User: The target is the winged helix-turn-helix protein DUF2582 from Fusobacteriota.

Target sequence: MKYSFEMIGNNAGIIWKTLADKPKQSIVELEKETKLKRDEILLALGWLIKEDKLTYEKIGRGIKFYLK

Starting minibinder: SPGMSEETIKKDSKILVEIVEKSKTKEEAFKLILKNKDLSPGLIPSLQEVVQKYDGLTPKEAIIKGLRRQAETFPEFKEGIEKIIKEIEQ

Co-folded model of the target and the binder:
């Protein structure tokens, strides 16, 4: 399986660190910054949502994620 | 396996024990956690929250509290986290 709970949690930690360093990132920007694939990022964002660490803002047509 | 691997448990335990031993404050411990390239990054959000929100904790207390909060959020990790805590409490 491509993503276990452990892998998703670790990807969430990577996303957390990226957003701590460079706030307000789209999925495309996170792909570029982390080298994670879109599905890995989406699962990691879900993990951060479950931990209550994440919010988002609509900017134009896109969505930017940032840490609470 | 759906939880933490034994490899990960041993690796993270060793690193967290060393960080507890080196650190005088929870803030110092968290700086070392952020800099460590081998520690599982999935531990970071819970640990950061405890360091920021709870005054008066030693490095050991803060790390254990963050680990327990993560086990509450993600029961799949509970067994592995308890093994890590045992190593830290020794």

Expert: Every structure and binding effect here is computed, not measured.

User: What does Gln48Phe do to the starting binder?

Expert: The modelled interface deteriorates sharply. Gln48, in the binder's third helix, rests against target Trp16. Phenylalanine could in principle pair with that ring, but the mutant has no reliable bound pose, so the cause is unclear.

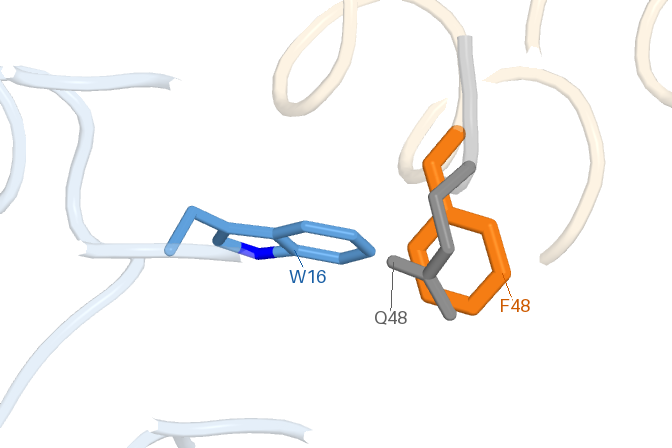
Gln48Phe beside target Trp16, with the old side chain gray, the new one orange and target residues blue. In every panel, a dashed line is a polar contact in that particular model; only those that persist from model to model count as bonds in the text.

User: And Ile44Phe + Pro45Ala, in the same helix?

Expert: The pair is predicted to be very damaging. Binder Ile44 lies against target Trp16 and Lys17, and Pro45 against Trp16 and Lys53. No trustworthy complex emerges after the change, and neither edit can be blamed alone.

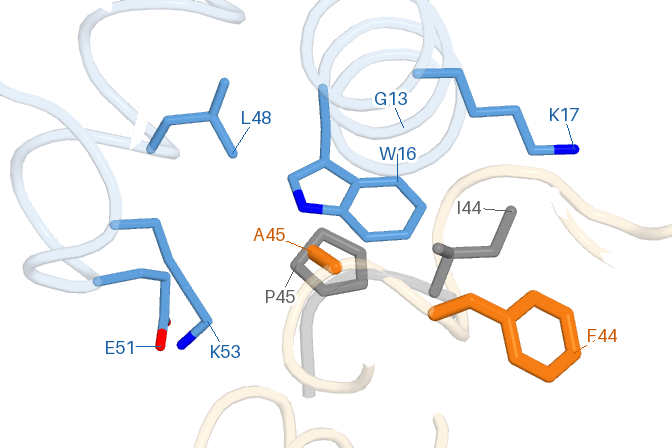
Ile44Phe + Pro45Ala near target Trp16, Lys17 and Lys53.

User: What about Gly42Ser?

Expert: The modelled interface improves, making this mutant the running best. Gly42, in the third helix, offers only a backbone hydrogen bond to target Asn10. Serine keeps it, adds a side-chain bond to Asn10 and fits against target Gly9 and Asn10, suggesting room for a small polar group. Binder Phe30 also gains contact with target Trp16.

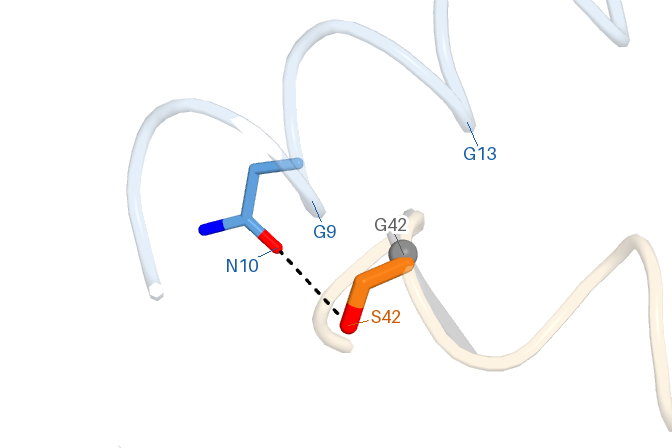
Gly42Ser with target Gly9, Asn10 and Gly13.

User: With Ser42 carried forward, how does Gln48Pro + Phe77Lys fare?

Expert: The calculation strongly disfavors it and cannot place the binder with confidence. Gln48 had touched target Trp16, while Phe77, in the fifth helix, had covered target Phe5, Glu6 and Trp47. Proline may distort its helix, and lysine may bring charge into an aromatic patch.

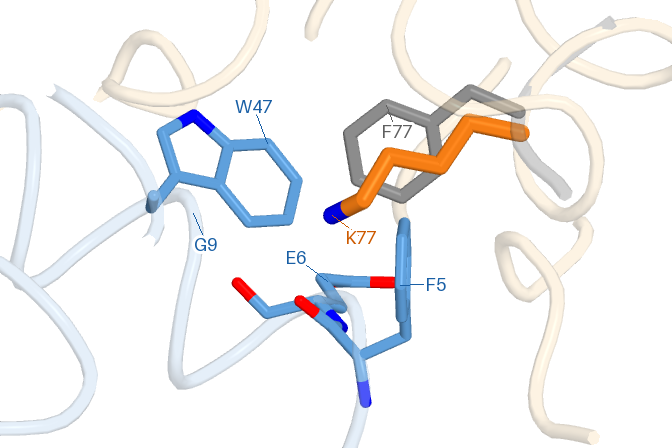
Phe77Lys laid onto the earlier design's pose, near target Phe5, Glu6 and Trp47.

User: What happens with Ser5Gln?

Expert: It is predicted to be harmless, but brings no gain and is not kept. This binder loop position makes a backbone hydrogen bond with target Glu6 either way, which may be why the side chain matters little.

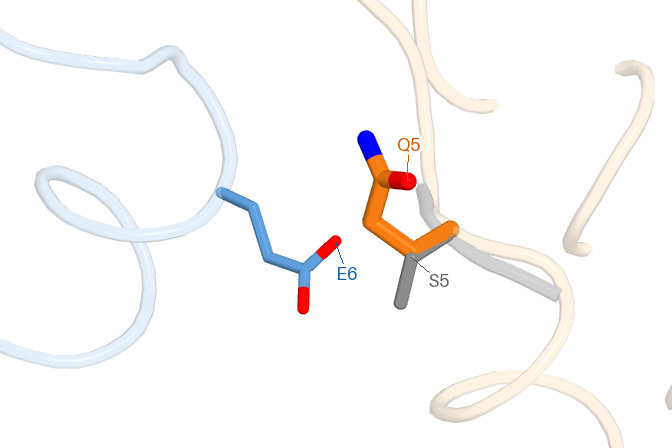
Ser5Gln beside target Glu6.

User: And Glu76Phe?

Expert: The modelled interaction gets much weaker. Glu76, in the binder's fifth helix, leans on target Phe5. Phenylalanine reaches target Trp47 too, but binder Phe74 loses its contact with Phe5, so the new ring may compete with its neighbor.

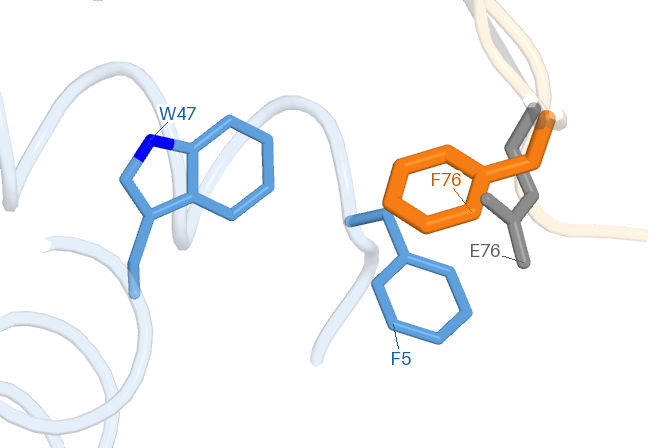
Glu76Phe with target Phe5 and Trp47.

User: How does Ser42Phe + Pro45Ala compare?

Expert: It is predicted to be very harmful, leaving no dependable pose. In the running best, Ser42 bonds to target Asn10, and Pro45 meets target Trp16, Leu48 and Lys53. A ring may be too large at position 42, though losing the proline could also matter.

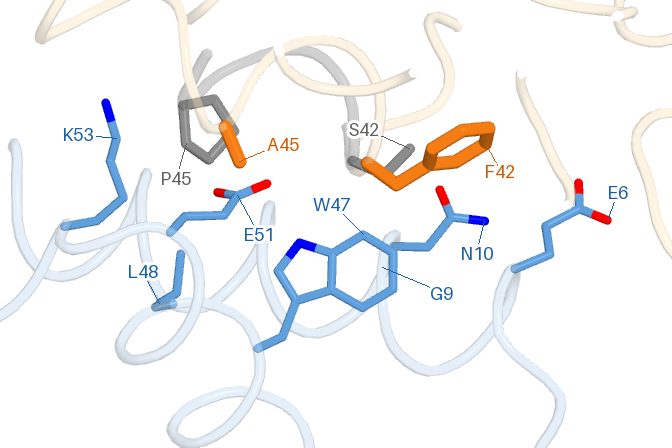
Ser42Phe + Pro45Ala near target Gly9, Asn10, Leu48 and Lys53.

User: What does Ile44Leu do?

Expert: It is predicted to be tolerated, with no advantage, so Ile44 stays. Leucine covers the same target residues, Trp16 and Lys17, suggesting that either aliphatic shape serves. Binder Phe30 and Pro45 lose touch with target Trp16 and Leu48, respectively, at no evident cost.

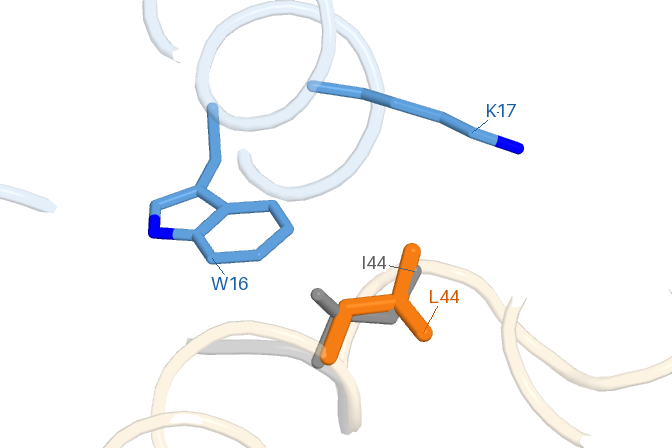
Ile44Leu with target Trp16 and Lys17.

User: And Ser42Asp?

Expert: This edit is heavily disfavored by the calculation. Serine's fit against target Gly9 and Asn10 gives way to a complex too uncertain to interpret. Aspartate's added size and charge plausibly suit such a close approach poorly.

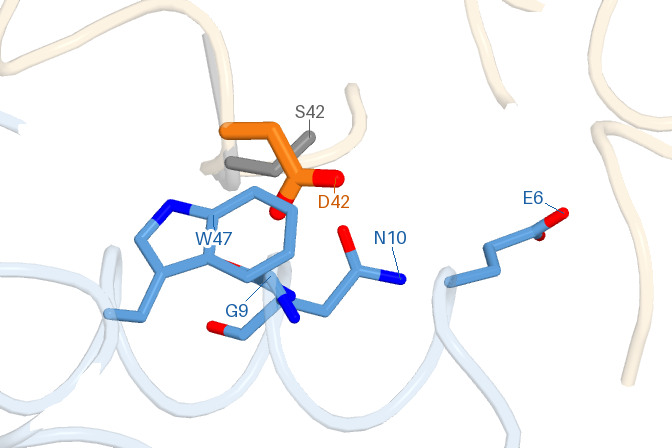
Ser42Asp laid onto the earlier design's pose, near target Glu6, Gly9 and Asn10.

User: What about Ser42Asn?

Expert: The modelled interface deteriorates, though less than with aspartate. Asparagine still touches target Gly9 and bonds to Asn10, but loses serine's backbone bond and packing with Asn10. The backbone bond between binder Leu34 and target Lys17 also goes. Even this neutral side chain seems too large.

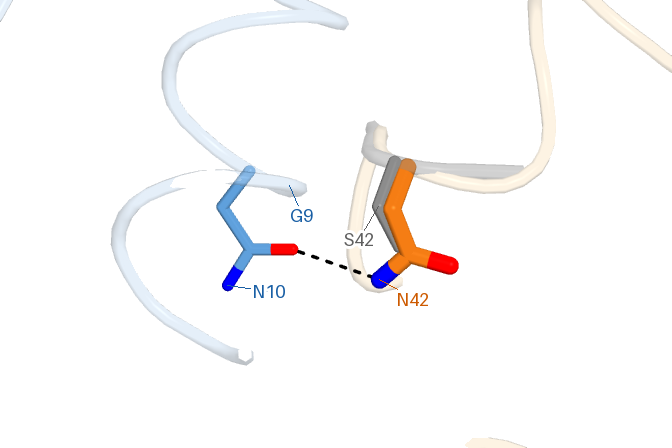
Ser42Asn with target Gly9 and Asn10.

User: How does Phe77Asp fare?

Expert: It is predicted to be severely damaging, and no convincing bound arrangement remains. The binder gives up a ring lying against target Phe5, Glu6 and Trp47. A short carboxylate probably covers the aromatic residues poorly and may repel Glu6.

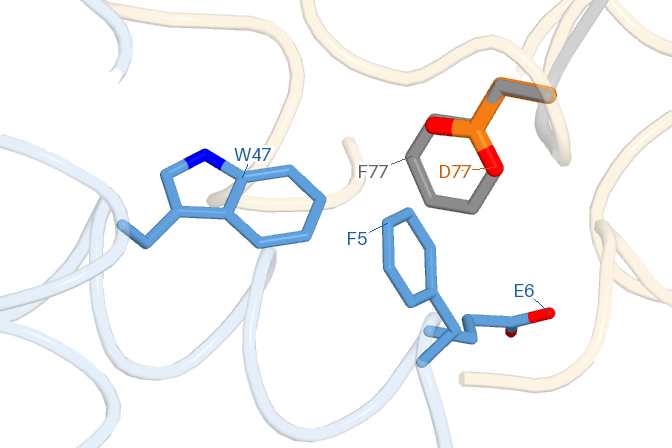
Phe77Asp laid onto the earlier design's pose, with target Phe5, Glu6 and Trp47.

User: And Glu76Leu?

Expert: The modelled interaction becomes far weaker. Leucine still meets target Phe5, but binder Phe30 and Leu34 lose their contacts with target Trp16 and Lys17. Both hydrophobic replacements fare badly, hinting that glutamate's polarity matters, although the local contacts do not show why.

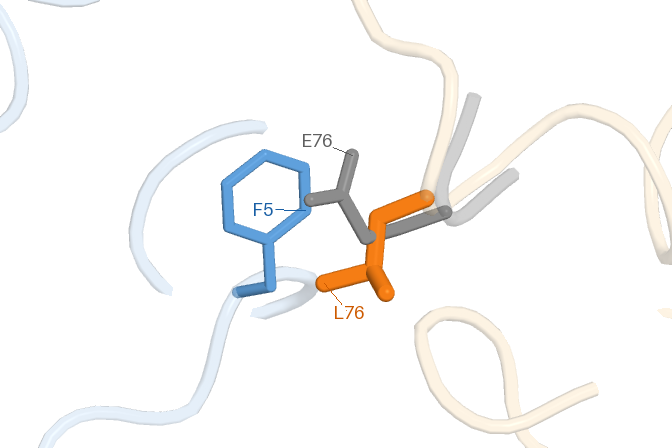
Glu76Leu beside target Phe5.

User: What does Gln70Tyr do in the fourth helix?

Expert: The calculation disfavors it. Glutamine only grazes target Trp47 and Glu51, whereas tyrosine settles against Trp47, and binder Ser46 gains a hydrogen bond to Glu51. However, binder Phe30, Leu34 and Pro45 lose contacts with target Trp16, Lys17 and Leu48, which may outweigh those gains.

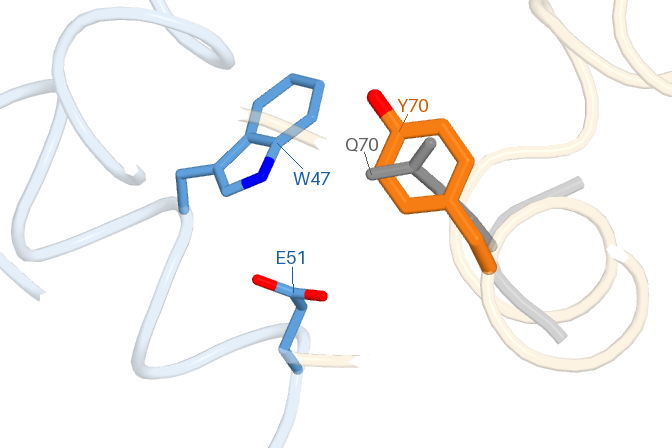
Gln70Tyr with target Trp47 and Glu51.

User: What about Gln48Asp?

Expert: Predicted binding is essentially unchanged, and Gln48 stays. Aspartate rests on target Trp16 as glutamine does, although binder Phe30 leaves that ring. The position appears to accept a modest polar residue more readily than phenylalanine.

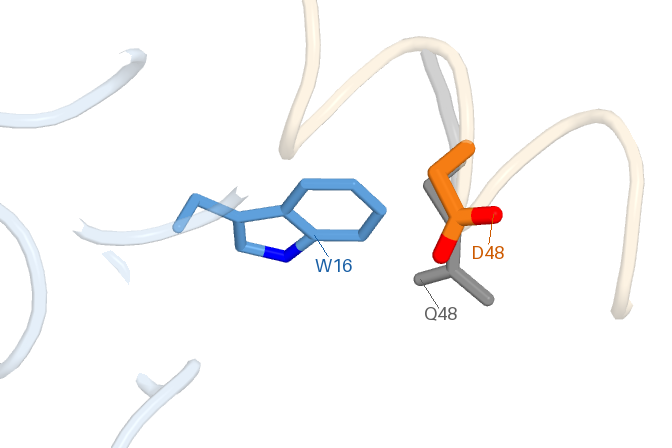
Gln48Asp beside target Trp16.

User: And Glu49Trp?

Expert: This edit is predicted to be harmful. Glu49, in the third helix, forms a salt bridge with target Lys53, which tryptophan hardly reaches. New hydrogen bonds from binder Pro45 and Gln48 to Lys53, and from Ser46 to target Glu51, apparently cannot replace the charge pair. Binder Leu34 also loses its bond to target Lys17.

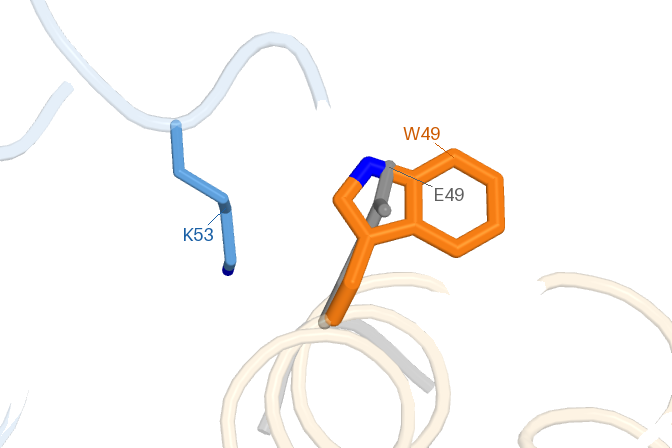
Glu49Trp beside target Lys53.

User: How does Phe74Tyr + Glu76Asp compare?

Expert: The modelled interface deteriorates greatly. At binder loop position 74, tyrosine keeps phenylalanine's contacts with target Phe5, Trp47, Lys50 and Glu51 and adds a hydrogen bond to the Trp47 backbone. Binder Asp76 still touches Phe5. These contacts do not explain the decline.

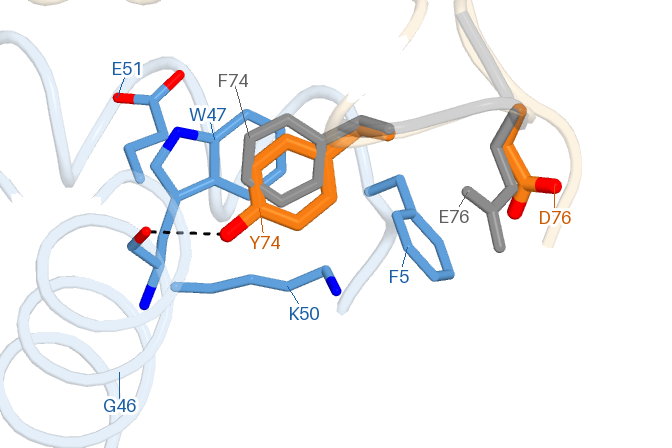
Phe74Tyr + Glu76Asp with target Phe5, Trp47, Lys50 and Glu51.

User: What happens with Phe77Met?

Expert: The modelled interaction gets stronger, and this mutant becomes the running best. Methionine stays against target Phe5 and Trp47 but leaves Glu6. Binder Pro41 now reaches target Ile14, and Ser46 and Gln70 bond to target Glu51. A flexible nonpolar chain may let the binder seat better. The contacts of binder Phe30, Leu34 and Pro45 with target Trp16, Lys17 and Leu48 disappear, so losing them is unlikely to explain earlier setbacks alone.

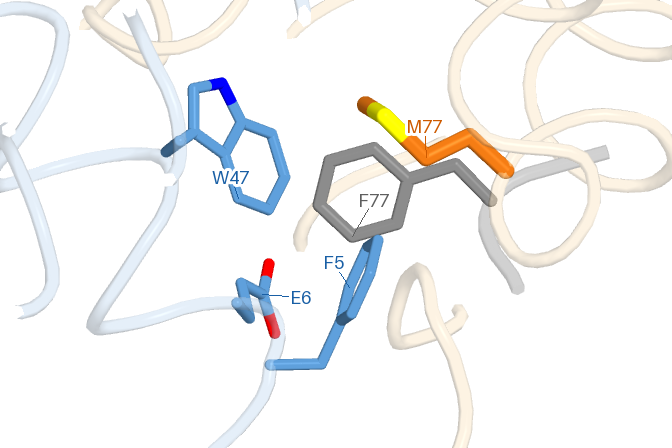
Phe77Met with target Phe5, Glu6 and Trp47.

User: Building on Ser42 and Met77, what does Ser46Thr + Phe74Trp do?

Expert: The pair is predicted to be advantageous and joins the running best. Binder Trp74 retains the contacts with target Phe5, Trp47, Lys50 and Glu51 and adds a hydrogen bond to Glu51. In the third helix, Thr46 gives up serine's bond to Glu51 and only brushes the target. An indole can both cover a surface and donate a hydrogen bond, which may help, but neither edit is tested alone.

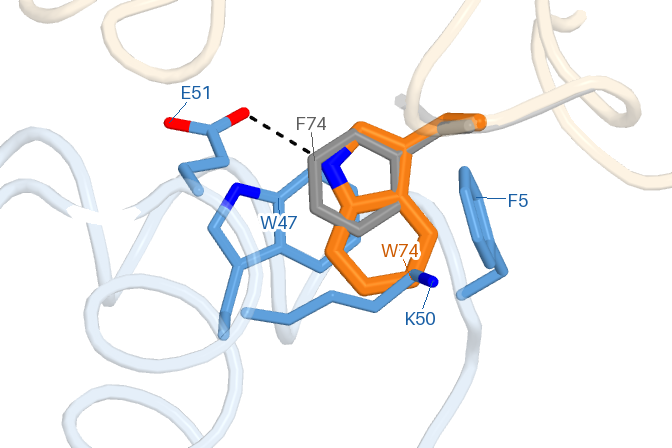
Phe74Trp with target Phe5, Trp47, Lys50 and Glu51.

User: And Leu34Ile + Ser42Gly?

Expert: The calculation strongly disfavors this mutant. In the second helix, Leu34 scarcely meets target Trp16 and Lys17, while isoleucine gains packing and a backbone bond with Lys17. Glycine, however, loses serine's contact with target Gly9 and side-chain bond to Asn10, and binder Pro41 leaves target Ile14. Serine's earlier benefit suggests that its removal contributes.

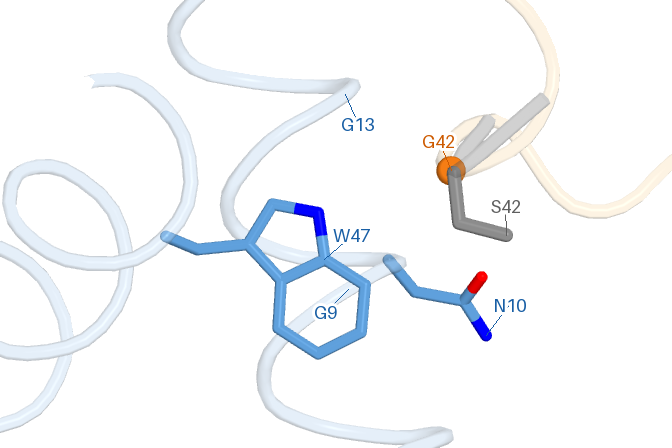
Ser42Gly with target Gly9, Asn10, Gly13 and Trp47.

User: Which design is best overall?

Expert: The one carrying Gly42Ser + Ser46Thr + Phe74Trp + Phe77Met. It is strongly favored over the starting binder, and its interface is predicted with confidence.

Final sequence: SPGMSEETIKKDSKILVEIVEKSKTKEEAFKLILKNKDLSPSLIPTLQEVVQKYDGLTPKEAIIKGLRRQAETWPEMKEGIEKIIKEIEQ

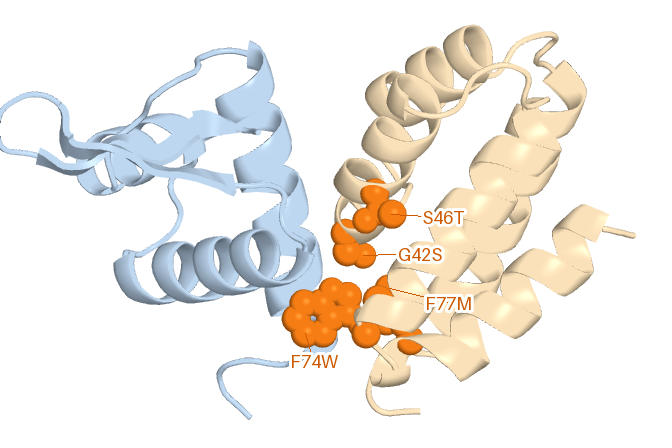
The final complex, with the target pale blue, the binder pale orange and side chains that differ from the start as orange spheres.

User: What does this target want from a binder?

Expert: The predictions favor an interface carried by the binder's third helix and the stretch from Gln70 to Met77. In that helix, they prefer a small hydrogen-bonding serine at 42 against target Gly9 and Asn10, with Pro41 packed alongside. Around target Trp16, they favor an aliphatic residue at 44 and a modest polar one at 48, with Pro45 retained, while Glu49 pairs with target Lys53.

Over target Phe5 and Trp47, they favor flexible, nonpolar methionine at 77 and tryptophan at 74, the latter assessed only together with Thr46. Binder Gln70 and Trp74 supply hydrogen bonds to target Glu51, and position 76 is best left as glutamate.

The calculations argue against glycine or side chains larger than serine at 42, charge at 77, hydrophobic replacements at 76, and bulky aromatics at 48, 49 or 70.